# Tuning a helical minibinder against Gp104

The target is Gp104: MRQWEVYVDGSYNVKTEVYGGAYLASCAELSEGAFQNSFSANKPDWVGSRNVSGELGAVILFLKTNMELSLLESGDEVIFYYDYTGIQKWADDEWKANKVPSKVYKQYIEMVRSKGISIRFEKVKAHTGVELNETVDNLAKKAVGIE

The starting binder has 65 residues: VPSEAQLKEYLRIFRRALQRAEDELAALKEESDPPYNERDALEIWMASVRGVIAGLEAELAAVQQ

Folding the sequences together gives this model.
Amino acid sequence: MRQWEVYVDGSYNVKTEVYGGAYLASCAELSEGAFQNSFSANKPDWVGSRNVSGELGAVILFLKTNMELSLLESGDEVIFYYDYTGIQKWADDEWKANKVPSKVYKQYIEMVRSKGISIRFEKVKAHTGVELNETVDNLAKKAVGIE
Amino acid sequence: VPSEAQLKEYLRIFRRALQRAEDELAALKEESDPPYNERDALEIWMASVRGVIAGLEAELAAVQQ
């Protein structure tokens, strides 16, 4: 049984109309350092939600990547550190998912939880000085071609 | 800094993962009503994997010169 701590963020490049996201994860039970990944995309039914689509996609990317690599398994717990309130609200069925990105996200979270993976959310506070959140913000910006 | 052998092993792993994802995506497109979450999640992951492969290919080429 592993415990994962995952920072996520999204970004959007208004000039190129590309959204993207990144994650930075750690798992104390694994001897490797921080795990990170990123993506960018321009799918028409996702692009309208801009940086929100990036942050939602970053959560999906973490879960998909680490399940495919057999690193995230049934019985594990994941704590996502997030900025956008909908990350938690849609996942916990407190907001109605009315657009493609939020619908896909909610359904994906439900599927992962049904496999016996526990998912919790912790909102990042502005004044905590969390360096990992700043790092993941920079990764998300880089993924979409911003600095 | 990864060695040439490590770069080749990473490429093998990610290329196999990408091929499985491509096969899975093709199967989903043949369904009359494929599930939203699986298709879109797969495409997000494939976009990331393609970027990783391209980066590893560039590093391998640089090491081999």

The site on Gp104 combines a strand, Gln36 to Ser40, with neighbouring helices. Phe39, Trp46, Leu61, Val104 and Tyr108 offer hydrophobic surface, while Lys43, Asp45, Lys64 and Glu68 supply charges. The starting binder meets it mainly through helix 2, packing with Asn37, Ala41, Ile44 and Trp45 and forming salt bridges from Asp40 and Glu43 to target Lys43.

All structures and binding outcomes here are computed predictions, not measurements. Each candidate is made from the best design so far, which we call the parent.

## 1. Position 45

The first candidate has tyrosine in place of Trp45, a helix 2 residue that lies against target Leu61, Lys64, Thr65 and Glu68 and hydrogen bonds to Thr65. Its predicted affinity comes out far ahead of the starting design's, so it becomes the parent.

The tyrosine keeps only the packing with Lys64 and Thr65, while binder Tyr36 gains a contact with target Gln107. A smaller ring may fit this spot better than the bulky indole, letting the helix settle.

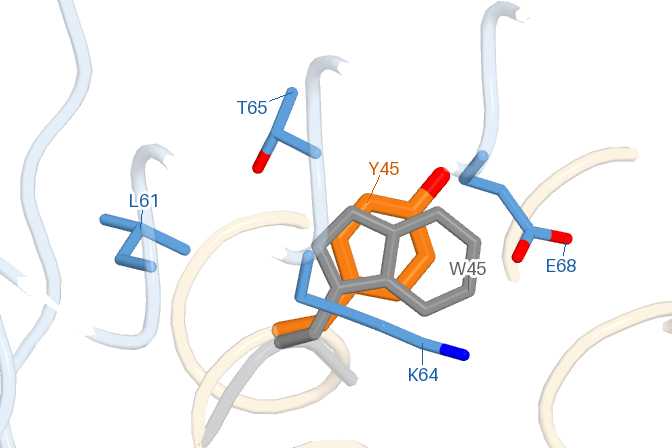
Tyrosine (new, orange) in place of Trp45 (old, gray), with target Leu61, Lys64, Thr65 and Glu68 in blue. Each close-up shows one of several predicted models, with close polar atoms joined by dashes; the text goes by what most predictions agree on, which may be fewer bonds.

## 2. Position 48

Next comes glycine in place of Ser48. This helix 2 serine hydrogen bonds to target Asn37 and the Ser38 backbone, and touches Phe39 and Leu61. Against the target, the glycine form is predicted to perform better than the parent, and we keep it.

Gly48 bonds to target Asn37 through its own backbone. Elsewhere, binder Phe14 and Tyr45 reach target Leu69 and Glu68 respectively, and binder Asn37 hydrogen bonds to target Gln107. Losing the side chain probably lets the helix approach the strand more closely.

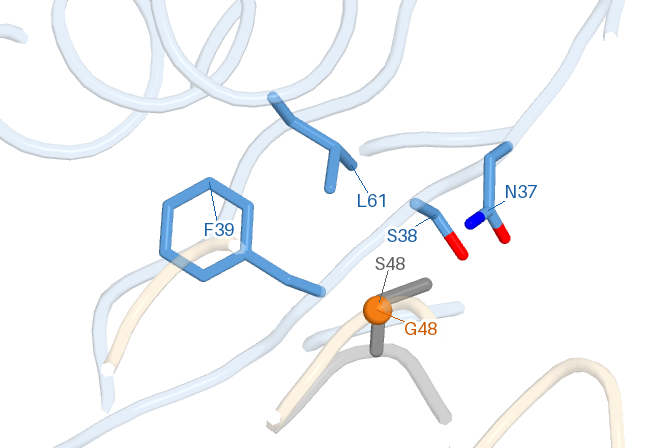
Glycine in place of Ser48, with target Asn37, Ser38, Phe39 and Leu61.

## 3. Position 36

This candidate has arginine in place of Tyr36, which rests on target Lys103 and Val104 from helix 2. With the edit, modelled binding holds steady, and the parent stays.

Arg36 forms a salt bridge with target Asp45 and touches Val100 and Val104, but binder Asn37 loses its hydrogen bond to target Gln107. The gains and losses may cancel.

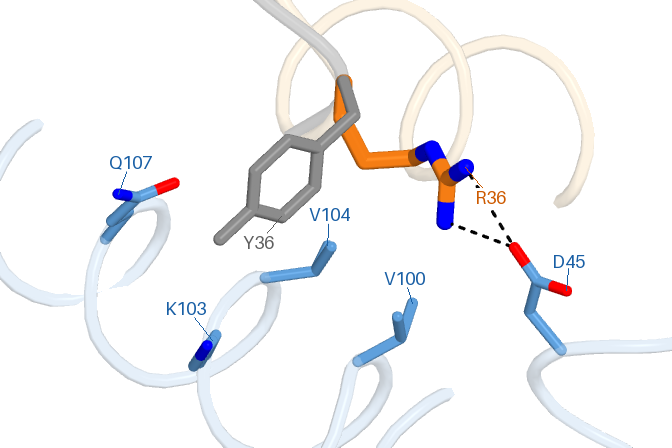
Arginine in place of Tyr36, with target Asp45, Val100, Lys103 and Val104.

## 4. Positions 20 and 41

Here we have isoleucine in place of Arg20 on helix 1 and glycine in place of Ala41 on helix 2. The arginine grazes target Glu68; the alanine sits against target Tyr108. Computed affinity falls far behind the parent's, and both edits are dropped.

Ile20 makes no lasting contact, and Gly41 only brushes target Ile60 and Val104. I suspect the glycine, which removes the packing on Tyr108 and tends to loosen helices, but the two effects are not separated.

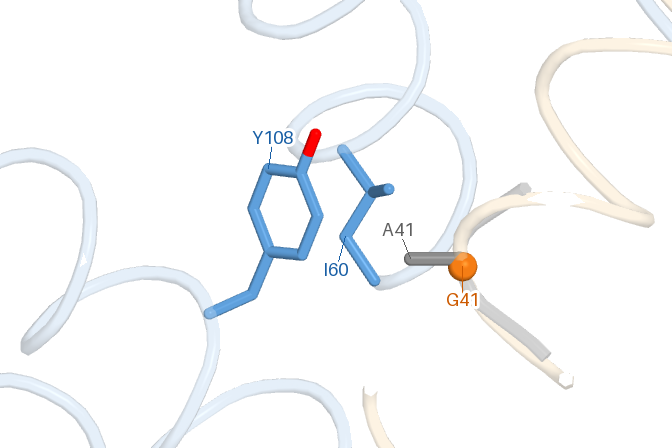
Glycine in place of Ala41, with target Ile60 and Tyr108.

## 5. Positions 43 and 44

Helix 2 takes tryptophan in place of Glu43 and proline in place of Ile44. The glutamate pairs with target Lys43, and the isoleucine nestles among target Phe39, Trp46, Gly57 and Leu61. This form is predicted to perform far worse than the parent and is discarded.

Trp43 touches Lys43 without a salt bridge. Pro44 contacts target Phe39, Gly57 and Ile60 but misses Trp46 and Leu61, and binder Tyr36 and Asn37 also lose contacts. Lost charge pairing, poorer packing and a helix distorted by proline could all contribute.

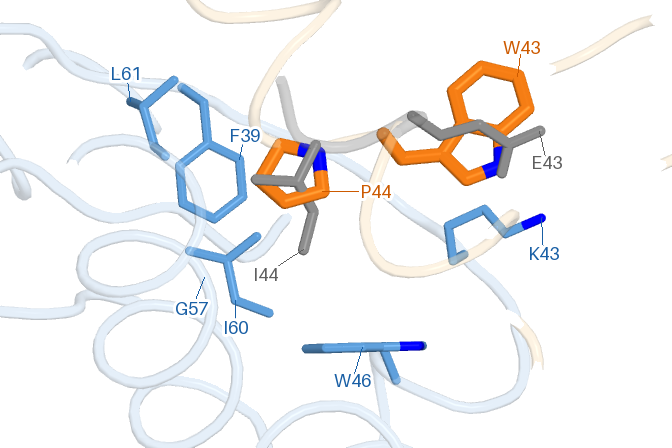
Tryptophan and proline in place of Glu43 and Ile44, with target Phe39, Lys43, Trp46 and Leu61.

## 6. Positions 40 and 47

The edits, both on helix 2, are serine in place of Asp40 and proline in place of Ala47. Asp40 hydrogen bonds to target Trp46 and packs against it and Val104; Ala47 skims target Phe39 and Ser40. Modelled binding drops, so the parent stands.

The new serine keeps the packing but loses the hydrogen bond, and the bond from binder Asn37 to target Gln107 goes too. Pro47 touches as lightly as alanine did. The missing bonds or strain from proline may be responsible.

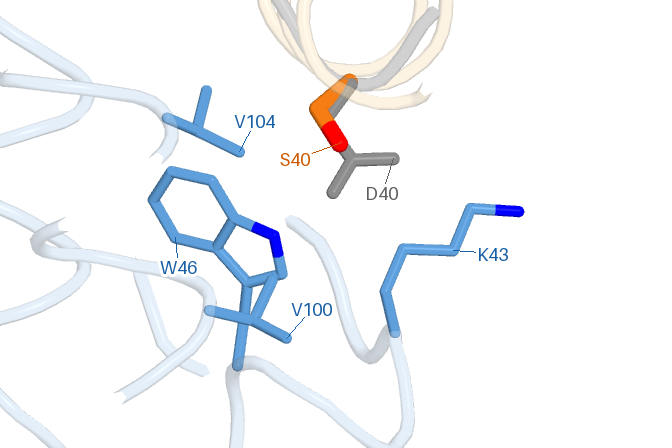
Serine in place of Asp40, with target Lys43, Trp46 and Val104.

## 7. Positions 24 and 36

Leucine in place of Glu24 comes with asparagine in place of Tyr36. Glu24, on helix 1, forms a salt bridge with target Lys64 while lying near the like-charged Glu68; Tyr36 leans on target Lys103 and Val104. Predicted affinity comes out behind the parent's, and neither edit is kept.

Neither new residue holds a contact with the target. Any relief of charge repulsion seems too small to repay the lost bridge and packing.

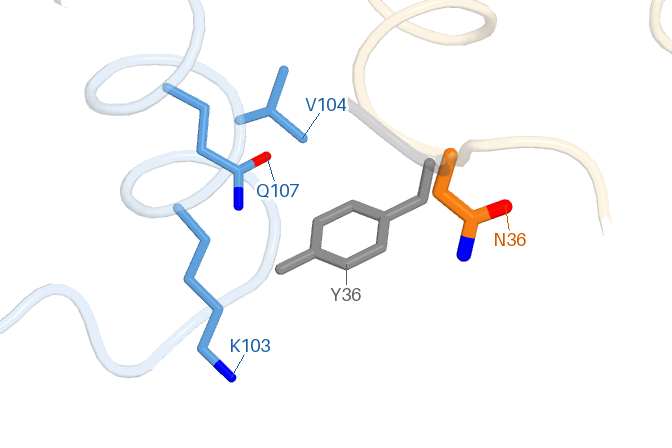
Asparagine in place of Tyr36, with target Lys103, Val104 and Gln107.

## 8. Positions 37 and 42

Helix 2 now has phenylalanine in place of Asn37 and threonine in place of Leu42. The asparagine touches target Val104 and hydrogen bonds to Gln107, while the leucine just reaches target Lys64. In the model, this form outperforms the parent, and both edits carry forward.

Phe37 spreads across target Val104, Gln107, Tyr108 and Met111, and Thr42 settles against Lys64. Covering that largely hydrophobic patch plausibly outweighs the lost hydrogen bond, though the credit belongs to the pair.

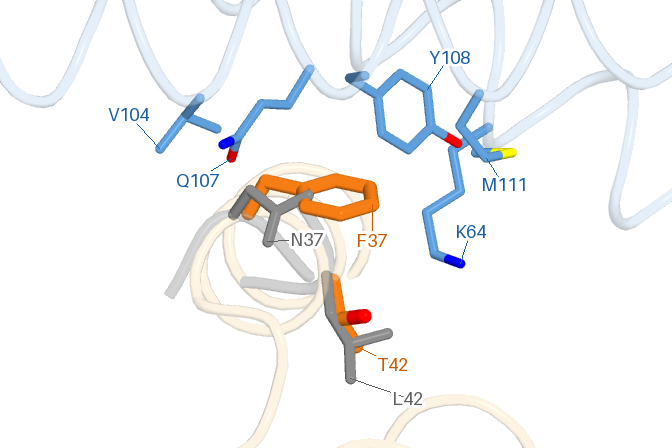
Phenylalanine and threonine in place of Asn37 and Leu42, with target Lys64, Val104, Tyr108 and Met111.

## 9. Positions 14 and 20

Helix 1 receives tyrosine in place of Phe14, which contacts target Leu69, and glutamate in place of Arg20, which brushes target Glu68. With these edits, computed binding is about the same, and the parent remains.

Tyr14 preserves the Leu69 contact, and Glu20 finds no steady partner. Tolerance of a charge reversal suggests that position 20 matters little, which strengthens the suspicion of Gly41 in candidate 4.

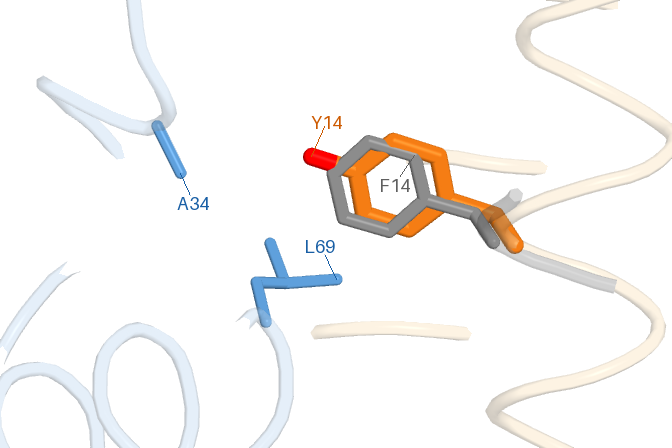
Tyrosine in place of Phe14, with target Ala34 and Leu69.

## 10. Position 46

The edit is valine in place of Met46, a helix 2 residue without stable target contacts. Predicted affinity comes out even with the parent's, and the methionine stays. Valine makes no stable contact either, so this position probably lies outside the interface.

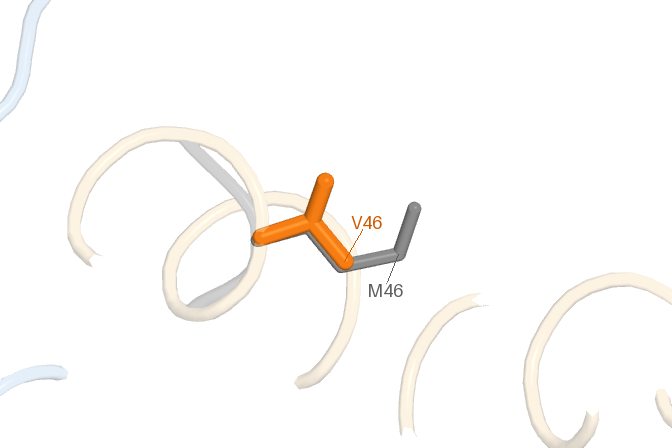
Valine in place of Met46, with no target residue close enough to draw.

## 11. Position 41

This candidate has leucine in place of Ala41, whose methyl group meets target Tyr108. Against the target, it is predicted to do worse than the parent, so we retain alanine.

Leu41 reaches target Ile60, Val104 and Tyr108, but other contacts suffer: binder Phe37 leaves target Tyr108, binder Tyr36 leaves target Val104, and binder Glu24 loses its salt bridge. The larger side chain probably acts as a wedge. Taken with the glycine variant, this suggests a space sized for alanine.

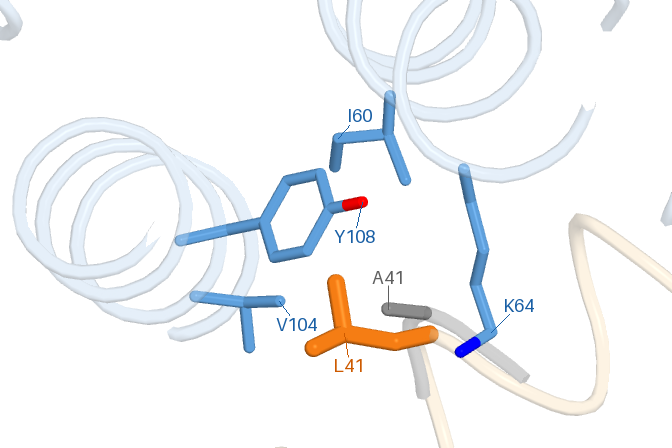
Leucine in place of Ala41, with target Ile60, Lys64, Val104 and Tyr108.

## 12. Positions 38 and 52

On helix 2 we have methionine in place of Glu38, which has no steady partner, and lysine in place of Val52, which grazes target Asn37. Modelled binding rises, and this candidate becomes the parent.

Met38 lies against target Tyr108. Lys52 runs along target Asn37 and hydrogen bonds to the Gln36 backbone, although binder Ile44 loses touch with target Leu61. The pair appears to extend the interface at both ends, and either edit could be behind the gain.

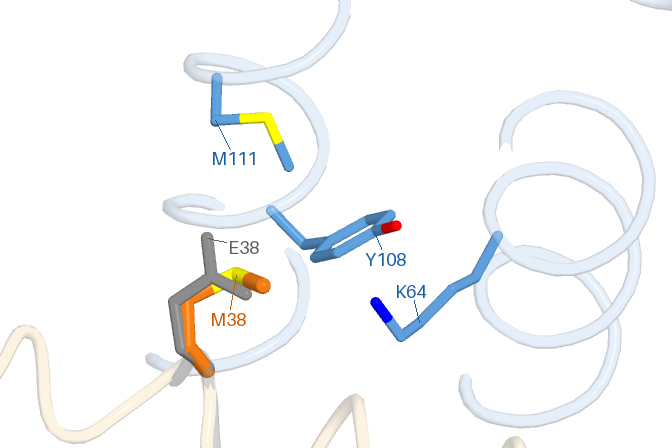
Methionine in place of Glu38, with target Lys64, Tyr108 and Met111.

## 13. Position 40

Next is glutamate in place of Asp40. The aspartate pairs with target Lys43, hydrogen bonds to Trp46, packs against Trp46 and Val104, and sits near the like-charged Asp45. Expected affinity is level with the parent's, and the edit is not adopted.

Glu40 retains the salt bridge, hydrogen bond and Val104 contact, shedding both the Trp46 packing and the closeness to Asp45. A carboxylate of either length seems to serve.

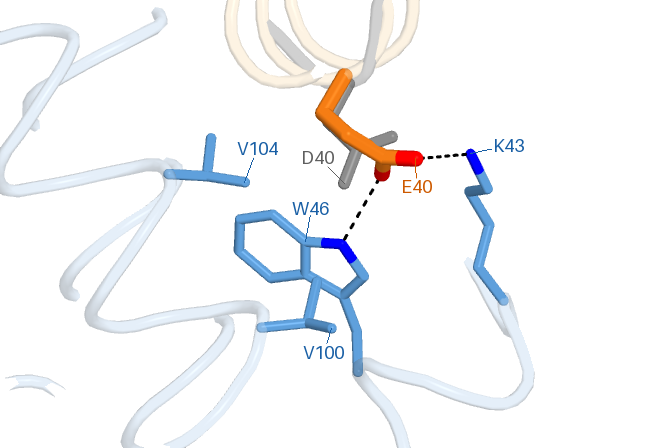
Glutamate in place of Asp40, with target Lys43, Trp46 and Val104.

## 14. Position 52

Here the binder has leucine in place of Lys52, the residue that bonds to the target's Gln36 backbone and lies along its Asn37. The leucine form is predicted to perform on a par with the parent, so lysine stays.

Leu52 keeps the packing without the hydrogen bond, and binder Ile44 regains target Leu61. The bond thus looks dispensable, or else the restored contact compensates for it.

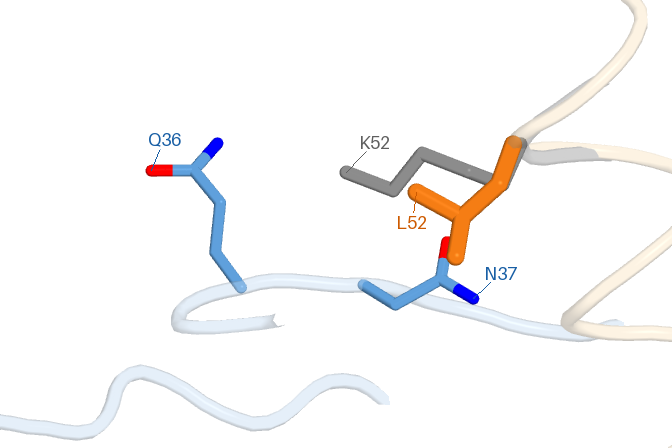
Leucine in place of Lys52, with target Gln36 and Asn37.

## 15. Position 58

Farther along helix 2 comes arginine in place of Ala58, which makes no persistent target contact. Binding holds steady in the model, and the parent is unchanged. Even the long arginine finds no partner, presumably because it sits too far from the site.

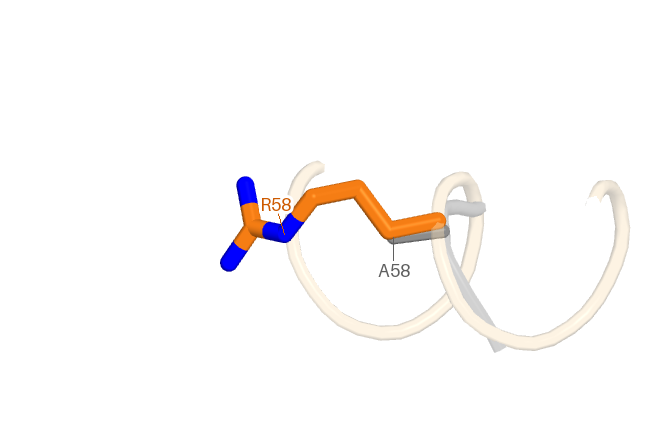
Arginine in place of Ala58, with no target residue near enough to show.

## 16. Position 45

This edit puts phenylalanine in place of Tyr45, whose ring rests on target Lys64, Thr65 and Glu68. Set against the parent, predicted affinity comes out even, and tyrosine remains.

Phe45 touches the same residues, and binder Ile44 recovers its contact with target Leu61. The hydroxyl appears unnecessary, supporting the idea that the earlier gain over tryptophan comes from ring size and shape.

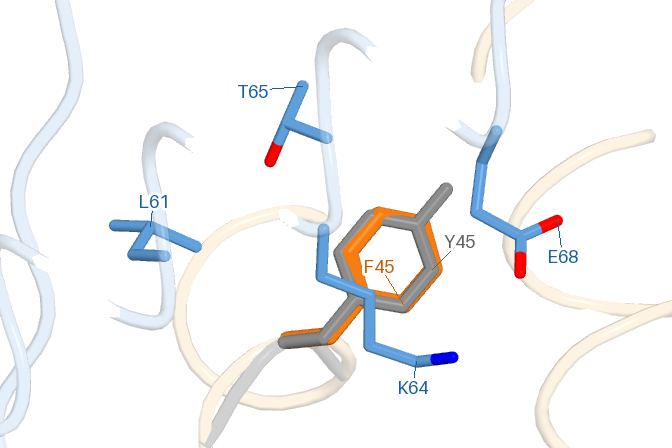
Phenylalanine in place of Tyr45, with target Leu61, Lys64, Thr65 and Glu68.

## 17. Position 47

The candidate has leucine in place of Ala47, which lightly touches target Phe39 and Ser40. In the model it performs about as well as the parent, and it is not carried forward.

Leu47 packs more fully against Phe39. The contacts do not explain why this brings no predicted benefit.

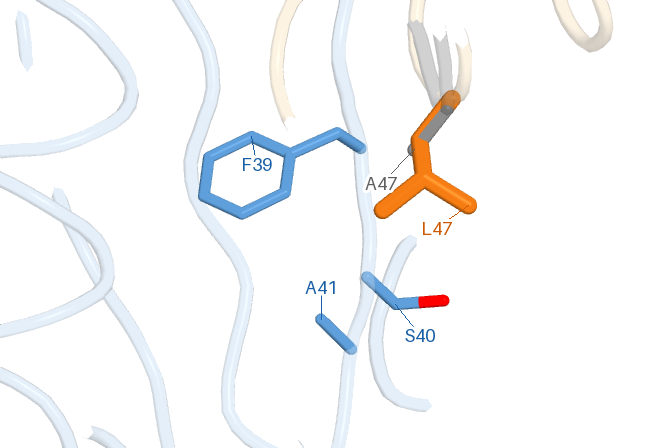
Leucine in place of Ala47, with target Phe39, Ser40 and Ala41.

## What Gp104 wants from a binder

The best design is candidate 12: VPSEAQLKEYLRIFRRALQRAEDELAALKEESDPPYFMRDATEIYMAGVRGKIAGLEAELAAVQQ

It carries Phe37, Met38, Thr42, Tyr45, Gly48 and Lys52 as changes from the start. It is predicted to bind far better than the starting design, with a confidently modelled interface.

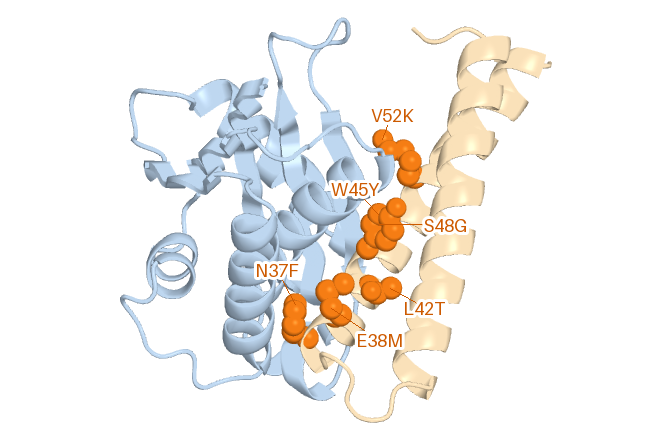
The final complex, with the target pale blue, the binder pale orange and side chains that differ from the start as orange spheres.

The predictions favor an interface carried by binder helix 2, with side chains matched in size to the surface. The clearest preferences are a single aromatic ring at 45, against target Lys64 and Thr65, and glycine at 48, beside the target strand. Alanine suits 41, and Ile44 supplies packing on target Phe39 and Trp46. Hydrophobic residues at 37 and 38, around target Tyr108, also look favorable, although each arrives with a second edit.

Among polar contacts, the favored designs keep acidic residues at binder 40 and 43 for target Lys43, with 40 also bonding to target Trp46. From helix 1, Glu24 pairs with target Lys64 and an aromatic ring at 14 meets target Leu69. Binder position 36 accepts tyrosine or arginine, 52 accepts lysine or leucine, and 20, 46 and 58 appear tolerant.

The predictions argue against extra bulk at 41 or 45. Less directly, through paired edits, they also disfavor glycine at 41, proline within helix 2, and giving up the contacts at 24 and 36 together.